# Notebook: a three-helix minibinder against a MazG-domain protein

The target was the MazG nucleotide pyrophosphohydrolase domain-containing protein from *Erysipelothrix urinaevulpis*. MazG-family enzymes hydrolyse nucleoside triphosphates, releasing pyrophosphate.

Target sequence: MMNNTIEIIQSMREKFGWDQTDSIPFLIDALHEEVLELKESLNEFDQAFQDELADVLMYAISIAIDKGYDIEKIIYEKAKKVEKREY

The site was strongly acidic. Target residues Glu33, Glu34, Glu37, Glu40, Glu44, Glu52 and Asp55 supplied negative charge, while Trp18, Phe26, Phe45 and Tyr59 offered aromatic surface.

The binder was a 92-residue minibinder that met this site mainly through helices 1 and 3. Arg10, Arg13, Arg14 and Tyr17 lay on helix 1; Tyr68, Arg69, Arg72, Arg73, Lys76 and Arg80 lay on helix 3.

Starting binder: GLEEEFERFRQLRRQAYREESEDPDEYAAILRLFRRLRRQVAAAIAEAAAAGGPEGRREEARLILLLYRTQRRIGKVADRLREVREALAARQ

Predicted structure:
């Protein structure tokens, strides 16, 4: 599942050369922008919300790809830390 | 300035979305505004690059981010315009 999602994103980025041009700081700035757009889309039609959510996911995943992270592994390990927290 | 123009055009798009506008002329007008802004930002980037120095480099970086934000809005409005036109055609 995650590998197919990664392939979709990278194929799109490669088509436009974005995998070569976009730095990590730039991707973080873009992610921040799309989170603000997602928040505003709560008051809009459902397709607008879906589109903004997809953009947020694509930017976050792109950062992980460019860092060379195993996305499922980093999520799993963080979730385990959270489960062991004492409140 | 250019960032103020960007924010104004961004709010026009958001208002059209909040009202669920299906008026293709409204989206076409917003798209033209963003495309004009893109040309202005690109020209300002060239001027900042030519000026050079620390101030030129800082201005260039700021404008490159604005160019990216503008380009994203062009894509989003163009997609919406196409969707609205397709929906209108389907009702005929």
């Amino acid at each position: 599942m995650m590998n197919n999602t990664i392939e979709i994103i990278q194929s799109m980025r490669e088509k436009f050369g974005w995998d070569q041009t976009d730095s990590i700081p730039f991707l973080i700035d873009a992610l921040h922008e799309e989170v603000l757009e997602l928040k505003e889309s709560l008051n809009e039609f459902d397709q607008a919300f879906q589109d903004e959510l997809a953009d947020v996911l694509m930017y976050a995943i792109s950062i992980a790809i460019d860092k060379g992270y195993d996305i499922e592994k980093i999520i799993y390990e963080k979730a385990k830390k959270v489960e062991k927290r004492e409140y | 300035g250019l960032e103020e123009e960007f924010e104004r055009f961004r709010q026009l798009r958001r208002q059209a979305y909040r009202e669920e506008s299906e008026d293709p002329d409204e989206y076409a007008a917003i798209l033209r505004l963003f495309r004009r802004l893109r040309r202005q930002v690109a020209a300002a980037i060239a001027e900042a690059a030519a000026a050079g120095g620390p101030e030129g480099r800082r201005e260039e970086a700021r404008l490159i981010l604005l160019l990216y934000r503008t380009q994203r809005r062009i894509g989003k409005v163009a997609d919406r315009l196409r969707e609205v036109r397709e929906a209108l055609a389907a009702r005929q």

All structures and all shifts in binding described here were calculated by a model; none was observed in an experiment. Each variant was compared with the current lead, which changed only when a variant was predicted to bind better.

## 1. Arg14→Met

This helix 1 substitution was disfavored by the calculation. In the starting design, Arg14 formed salt bridges with target Glu37, Glu40 and Glu44 and packed against Glu40. Met14 kept only the packing. Nearby, binder Arg13 exchanged its salt bridges to Glu37 and Glu52 for ones to Glu40 and Glu44, and Arg10 lost its link to Glu37. The likely reason is that methionine has no charge to offer three acids. The starting design remained the lead.

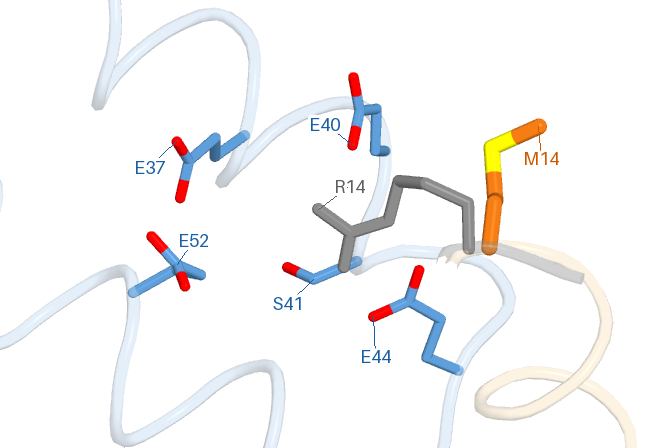
Arg14→Met, with the old side chain in gray, the new one in orange, and target residues Glu37, Glu40, Ser41, Glu44 and Glu52 in blue. Dashes in these pictures mark polar contacts in a single prediction; some don't hold up in repeat predictions, and the text doesn't count them.

## 2. Arg18→Ile

Further along helix 1, this substitution was predicted to be harmless, leaving affinity about the same. Arg18 had only grazed target Asn43 and Glu44, and Ile18 did likewise. Small shifts occurred among the salt bridges of Arg13 and Arg14. A side chain with so little contact probably had little to lose, even when its charge was removed. The lead did not change.

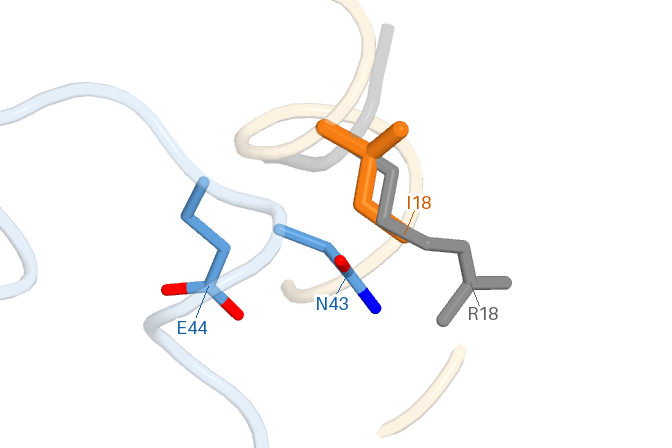
Arg18→Ile beside target residues Asn43 and Glu44.

## 3. Tyr68→Phe

On helix 3, removing this hydroxyl left predicted affinity essentially unchanged. Tyr68 had packed against target Phe26 and Tyr59 and hydrogen-bonded to Tyr59. Phe68 lost the hydrogen bond, kept both packing contacts and added one to Ala30. The retained aromatic packing may have offset the lost polar contact. Tyr68 stayed in the lead.

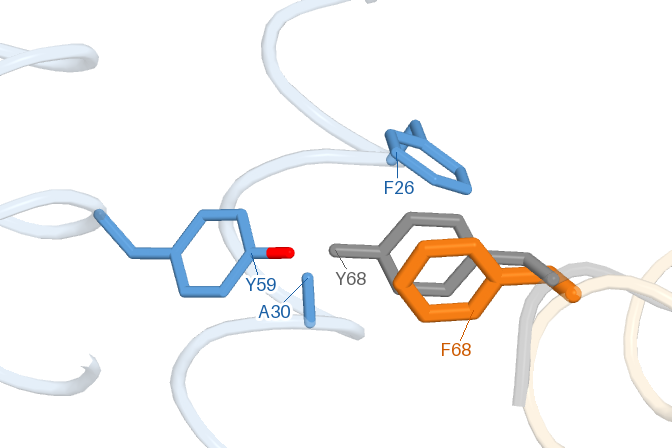
Tyr68→Phe beside target residues Phe26, Ala30 and Tyr59.

## 4. Arg14→Lys

Predicted affinity was higher with this substitution. Lys14 reproduced the contacts of Arg14: salt bridges with target Glu37, Glu40 and Glu44, and packing on Glu40. Elsewhere, binder Arg73 no longer packed on Glu37, though its salt bridges remained. Keeping the positive charge fits the result, but the contacts do not show why lysine should surpass arginine. Lys14 was carried forward in the new lead.

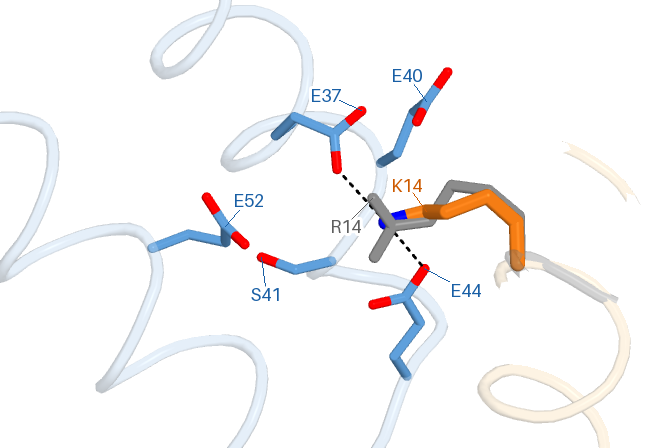
Arg14→Lys beside target residues Glu37, Glu40, Ser41, Glu44 and Glu52.

## 5. Lys14→Trp + Arg73→His + Lys76→Tyr

Together, these substitutions on helices 1 and 3 were strongly disfavored by the calculation. In the lead, Lys14 bridged target Glu37, Glu40 and Glu44; Arg73 bridged Glu33 and Glu37; and Lys76 bridged Glu34, Glu52 and Asp55. The model could not place the new binder reliably, so its contacts cannot be read. Replacing two full positive charges with aromatic groups, and a third with a histidine that is often neutral, probably suited the acidic surface poorly. The shares of the three cannot be separated, and the lead stood.

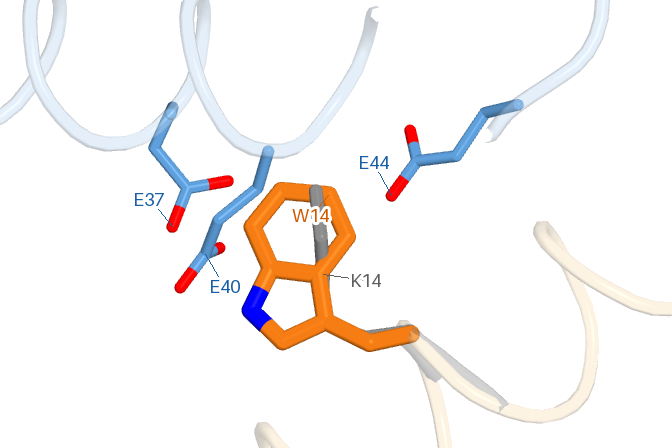
Lys14→Trp, laid onto the earlier design's pose, beside target residues Glu37, Glu40 and Glu44.

## 6. Lys76→Gly

This single helix 3 substitution was predicted to destabilize the complex severely. Lys76 had formed salt bridges with target Glu34, Glu52 and Asp55; Gly76 made no lasting contact. Tyr68 gained packing on Trp18 and Tyr59, but that did not rescue the prediction. The simplest inference is that losing a charge shared among three acids was costly. Lys76 was retained.

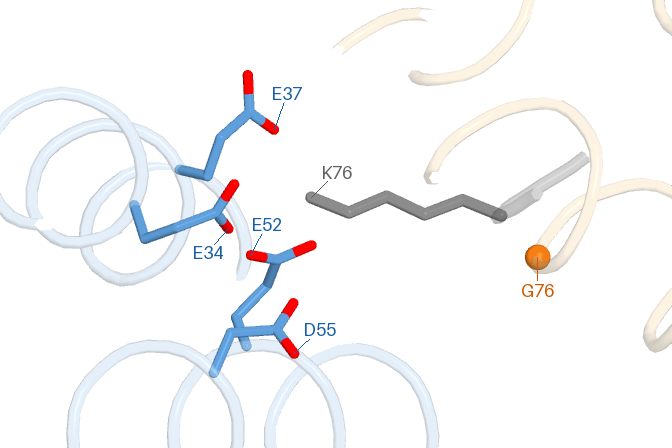
Lys76→Gly beside target residues Glu34, Glu37, Glu52 and Asp55.

## 7. Arg13→Tyr

A large drop in predicted affinity followed this helix 1 substitution. Arg13 had bridged target Glu37 and Glu52. With Tyr13, the model gave no trustworthy placement of the binder, leaving no new contacts to interpret. Tyrosine is normally uncharged and could not replace those salt bridges, which may explain the harm. Arg13 stayed.

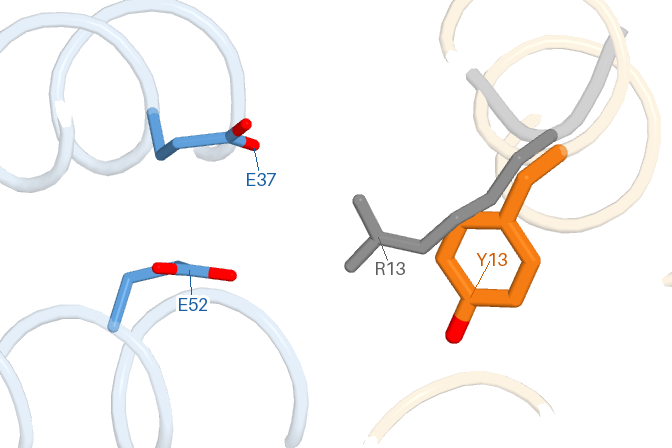
Arg13→Tyr beside target residues Glu37 and Glu52.

## 8. Tyr68→Arg

This substitution was favored by the calculation. In the lead, Tyr68 packed on target Phe26 and Ala30 and hydrogen-bonded to Tyr59. Arg68 gave up the contacts with Ala30 and Tyr59, kept Phe26, and gained packing on Trp18 and a salt bridge with Asp22. Lys76 also gained a salt bridge with Glu37. Arginine's ability to pair with an acid while lying against aromatic rings plausibly suited this spot. Arg68 joined Lys14 in the new lead.

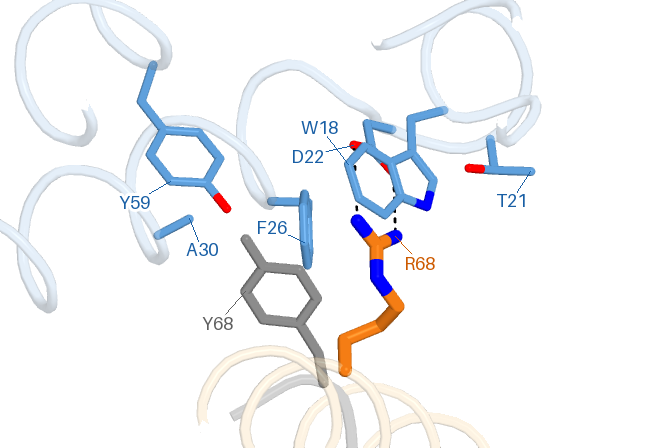
Tyr68→Arg beside target residues Trp18, Thr21, Asp22, Phe26, Ala30 and Tyr59.

## 9. Arg18→Ile + Arg32→Ser + Arg69→Ser

As a set, these substitutions were predicted to be harmful. Ile18 packed on target Asn43, which Arg18 had only grazed. Position 32, on helix 2, had no lasting target contact before or after. On helix 3, Arg69 had packed on and bridged Glu33; Ser69 kept only a hydrogen bond to it. Binder Leu65 also lost its packing on Phe26, while Arg72 gained packing on Ala30 and Arg73 on Glu37. Reduced positive charge may have contributed, but no substitution can be blamed individually. The lead was unchanged.

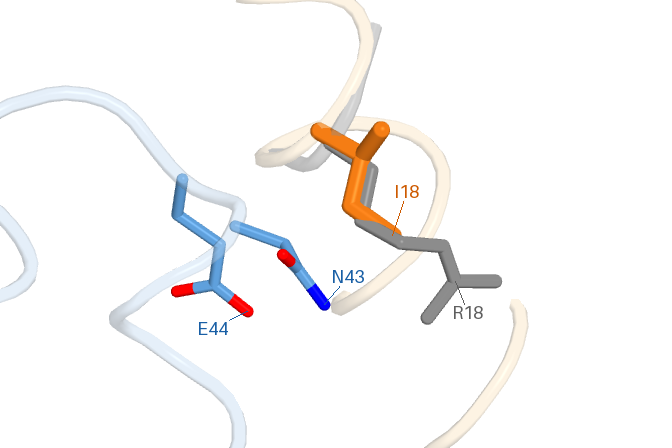
Arg18→Ile beside target residues Asn43 and Glu44.

## 10. Arg18→Val + Arg69→Glu + Arg73→Ala

Predicted affinity was much lower for this combination. Arg18 had been peripheral, but Arg69 bridged target Glu33, and Arg73 bridged Glu33 and Glu37. The model found no dependable placement for the variant. Glu69 would bring negative charge to an acidic patch, a probable source of repulsion, although the three effects remain entangled. None was carried forward.

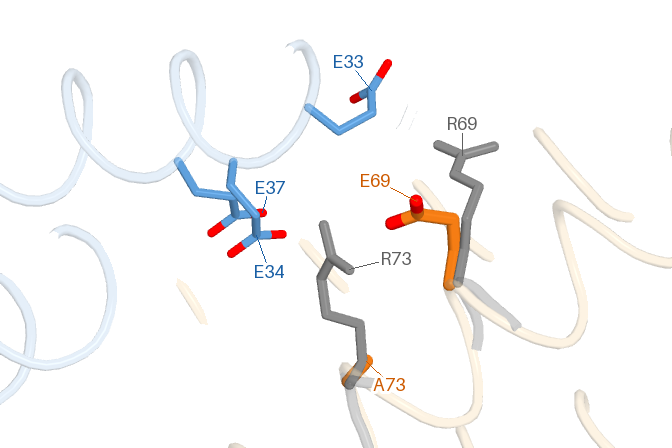
Arg69→Glu and Arg73→Ala beside target residues Glu33, Glu34 and Glu37.

## 11. Lys14→Arg + Leu65→Gly + Arg68→Met

This trio was predicted to destabilize the complex strongly. Arg14 retained every listed contact of Lys14. On helix 3, however, Gly65 lost the packing of Leu65 on target Phe26, and Met68 kept Phe26 but lost Trp18 and the salt bridge with Asp22. The loss of nonpolar and charged contacts on helix 3 offers a reasonable explanation, without dividing the blame. The lead kept all three original residues.

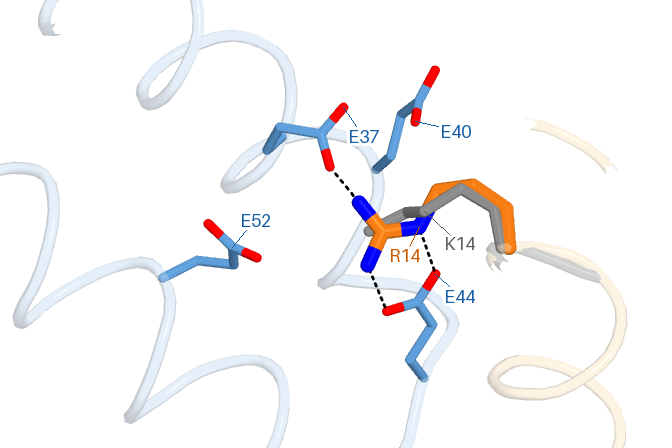
Lys14→Arg beside target residues Glu37, Glu40, Glu44 and Glu52.

## 12. Glu47→Arg

The calculation treated this helix 2 substitution as neutral. Neither Glu47 nor Arg47 made a lasting contact with the target. Even a full reversal of charge probably mattered little so far from the interface. Glu47 remained in the lead.

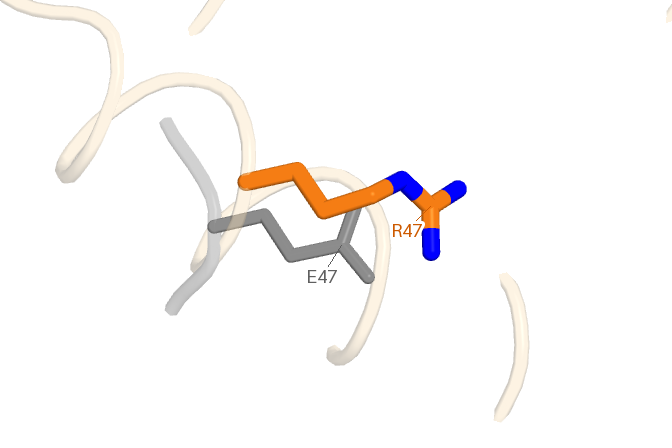
Glu47→Arg, with no target residue close enough to be drawn.

## 13. Arg72→Pro

On helix 3, this substitution lowered predicted affinity. Arg72 had formed salt bridges with target Glu33 and Glu34, whereas Pro72 only brushed Tyr59. Arg68 gained a hydrogen bond to the backbone of Thr21, without offsetting the predicted harm. Proline lacks the charge needed to pair with those acids, a likely part of the cost. Arg72 was kept.

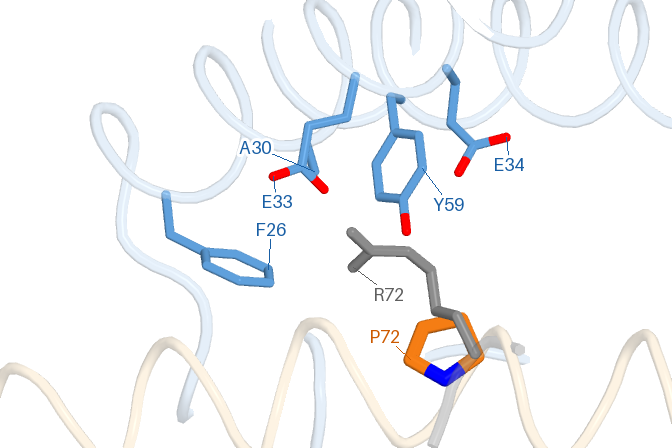
Arg72→Pro beside target residues Phe26, Ala30, Glu33, Glu34 and Tyr59.

## 14. Arg13→Ser + Arg73→Lys + Arg80→Asn

The three together were strongly disfavored by the calculation. Ser13 lost the salt bridge of Arg13 with target Glu37; Lys73 kept Glu37 but lost Glu33; and Asn80 lost the packing of Arg80 on Phe45. Tyr17 also stopped packing on Ala48, and Lys76 lost its link to Glu37. Weaker charge pairing is a plausible cause, though the separate contributions are unknown. The lead stood.

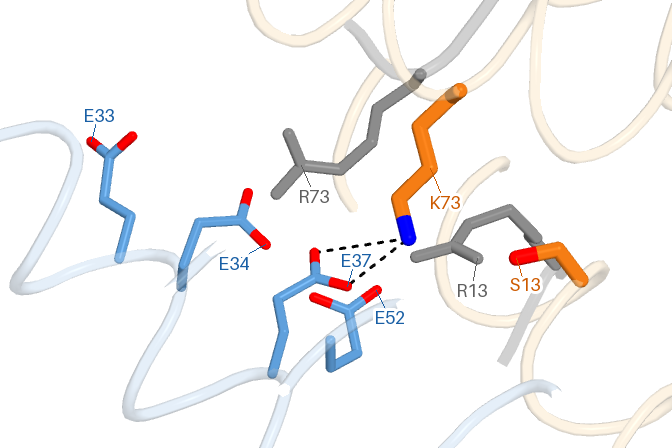
Arg73→Lys and Arg13→Ser beside target residues Glu33, Glu34, Glu37 and Glu52.

## 15. Tyr17→Met + Lys76→Asp + Arg80→Leu

This combination was predicted to be very harmful. Met17 kept packing on target Glu44 but lost Phe45 and Ala48, while Leu80 scarcely reached Phe45. Asp76 replaced salt bridges to Glu34, Glu37, Glu52 and Asp55 with like charge close to Glu52 and Asp55. That repulsion probably contributed, but the other losses came with it. No change was adopted.

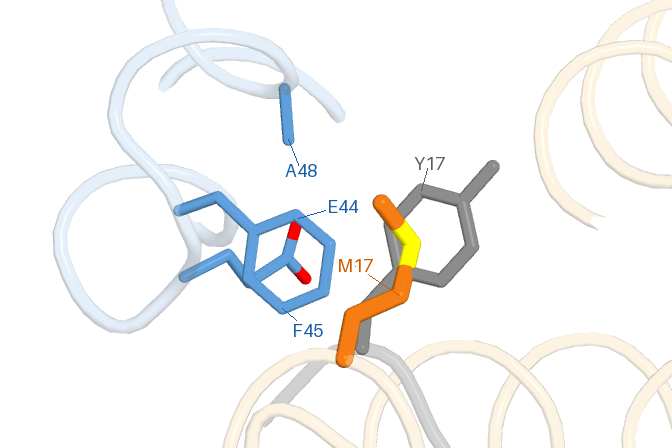
Tyr17→Met beside target residues Glu44, Phe45 and Ala48.

## 16. Glu20→Ala + Arg69→Ser + Arg73→Gln

Predicted affinity was higher for this set. In a loop, Ala20 made less contact with target Phe45 than Glu20 had. On helix 3, Ser69 replaced packing and a salt bridge at Glu33 with a hydrogen bond, and Gln73 replaced salt bridges to Glu33 and Glu37 with a hydrogen bond to Glu37. Lys14 gained packing on Glu37 and Arg72 on Ala30, while Lys76 lost its link to Glu37. Removing the negative charge of Glu20 may have eased repulsion, but the contacts do not settle which substitution helped. All three entered the lead.

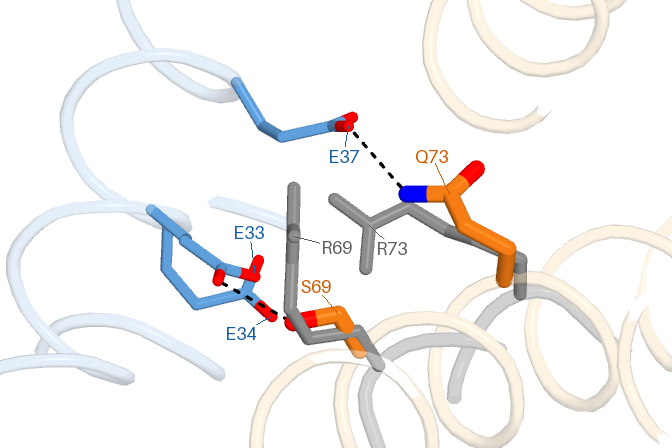
Arg73→Gln and Arg69→Ser beside target residues Glu33, Glu34 and Glu37.

## Final design

The last lead was the best overall, with much higher predicted affinity than the starting design. It combined Arg14→Lys, Tyr68→Arg, Glu20→Ala, Arg69→Ser and Arg73→Gln, and the model placed its interface with confidence.

Final binder: GLEEEFERFRQLRKQAYREASEDPDEYAAILRLFRRLRRQVAAAIAEAAAAGGPEGRREEARLILLLRSTQRQIGKVADRLREVREALAARQ

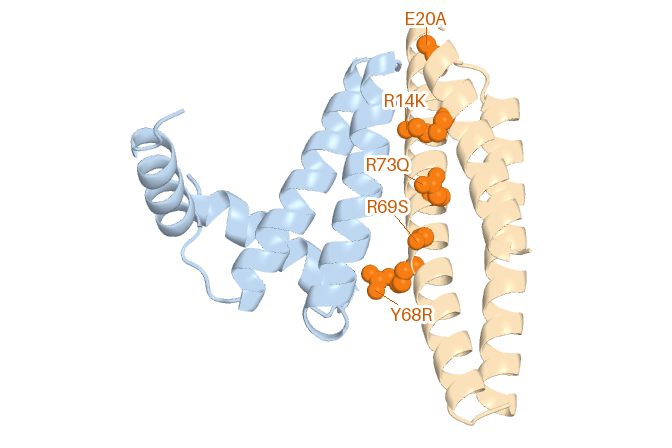
The whole final complex, with the target in pale blue, the binder in pale orange, and the side chains that differ from the start as orange spheres.

## What this target wants from a binder

The predictions favored positive charge at the positions facing the acidic helices. Arg13 and Lys76 had the clearest support, since replacing either alone with an uncharged residue was predicted to be very costly. Position 14 also favored a positive side chain, with lysine ahead of arginine in the one direct comparison. Arg72 belonged to the same network, although only proline was tested there.

At position 68, the predictions favored arginine, which could meet both Asp22 and the aromatic surface. Leu65 and Tyr17 supplied packing on Phe26 and around Phe45, and Arg80 also packed on Phe45. Keeping them seemed prudent, but their substitutions were tested only in groups.

Not every positive charge was essential. Ser69 and Gln73 were accepted in the final combination, where each kept a hydrogen bond to a target glutamate; Ser69 had also appeared in a disfavored set, so its own effect is unclear. Positions 18 and 47 tolerated the single changes tried.

The predictions advised against stripping charge from positions 13 and 76, and gave reason for caution about placing acids at 69 or 76, where both trials included other changes. The broader lesson was to match charge to the acids within reach, keep the aromatic surface covered, and expect little from residues that do not touch the target.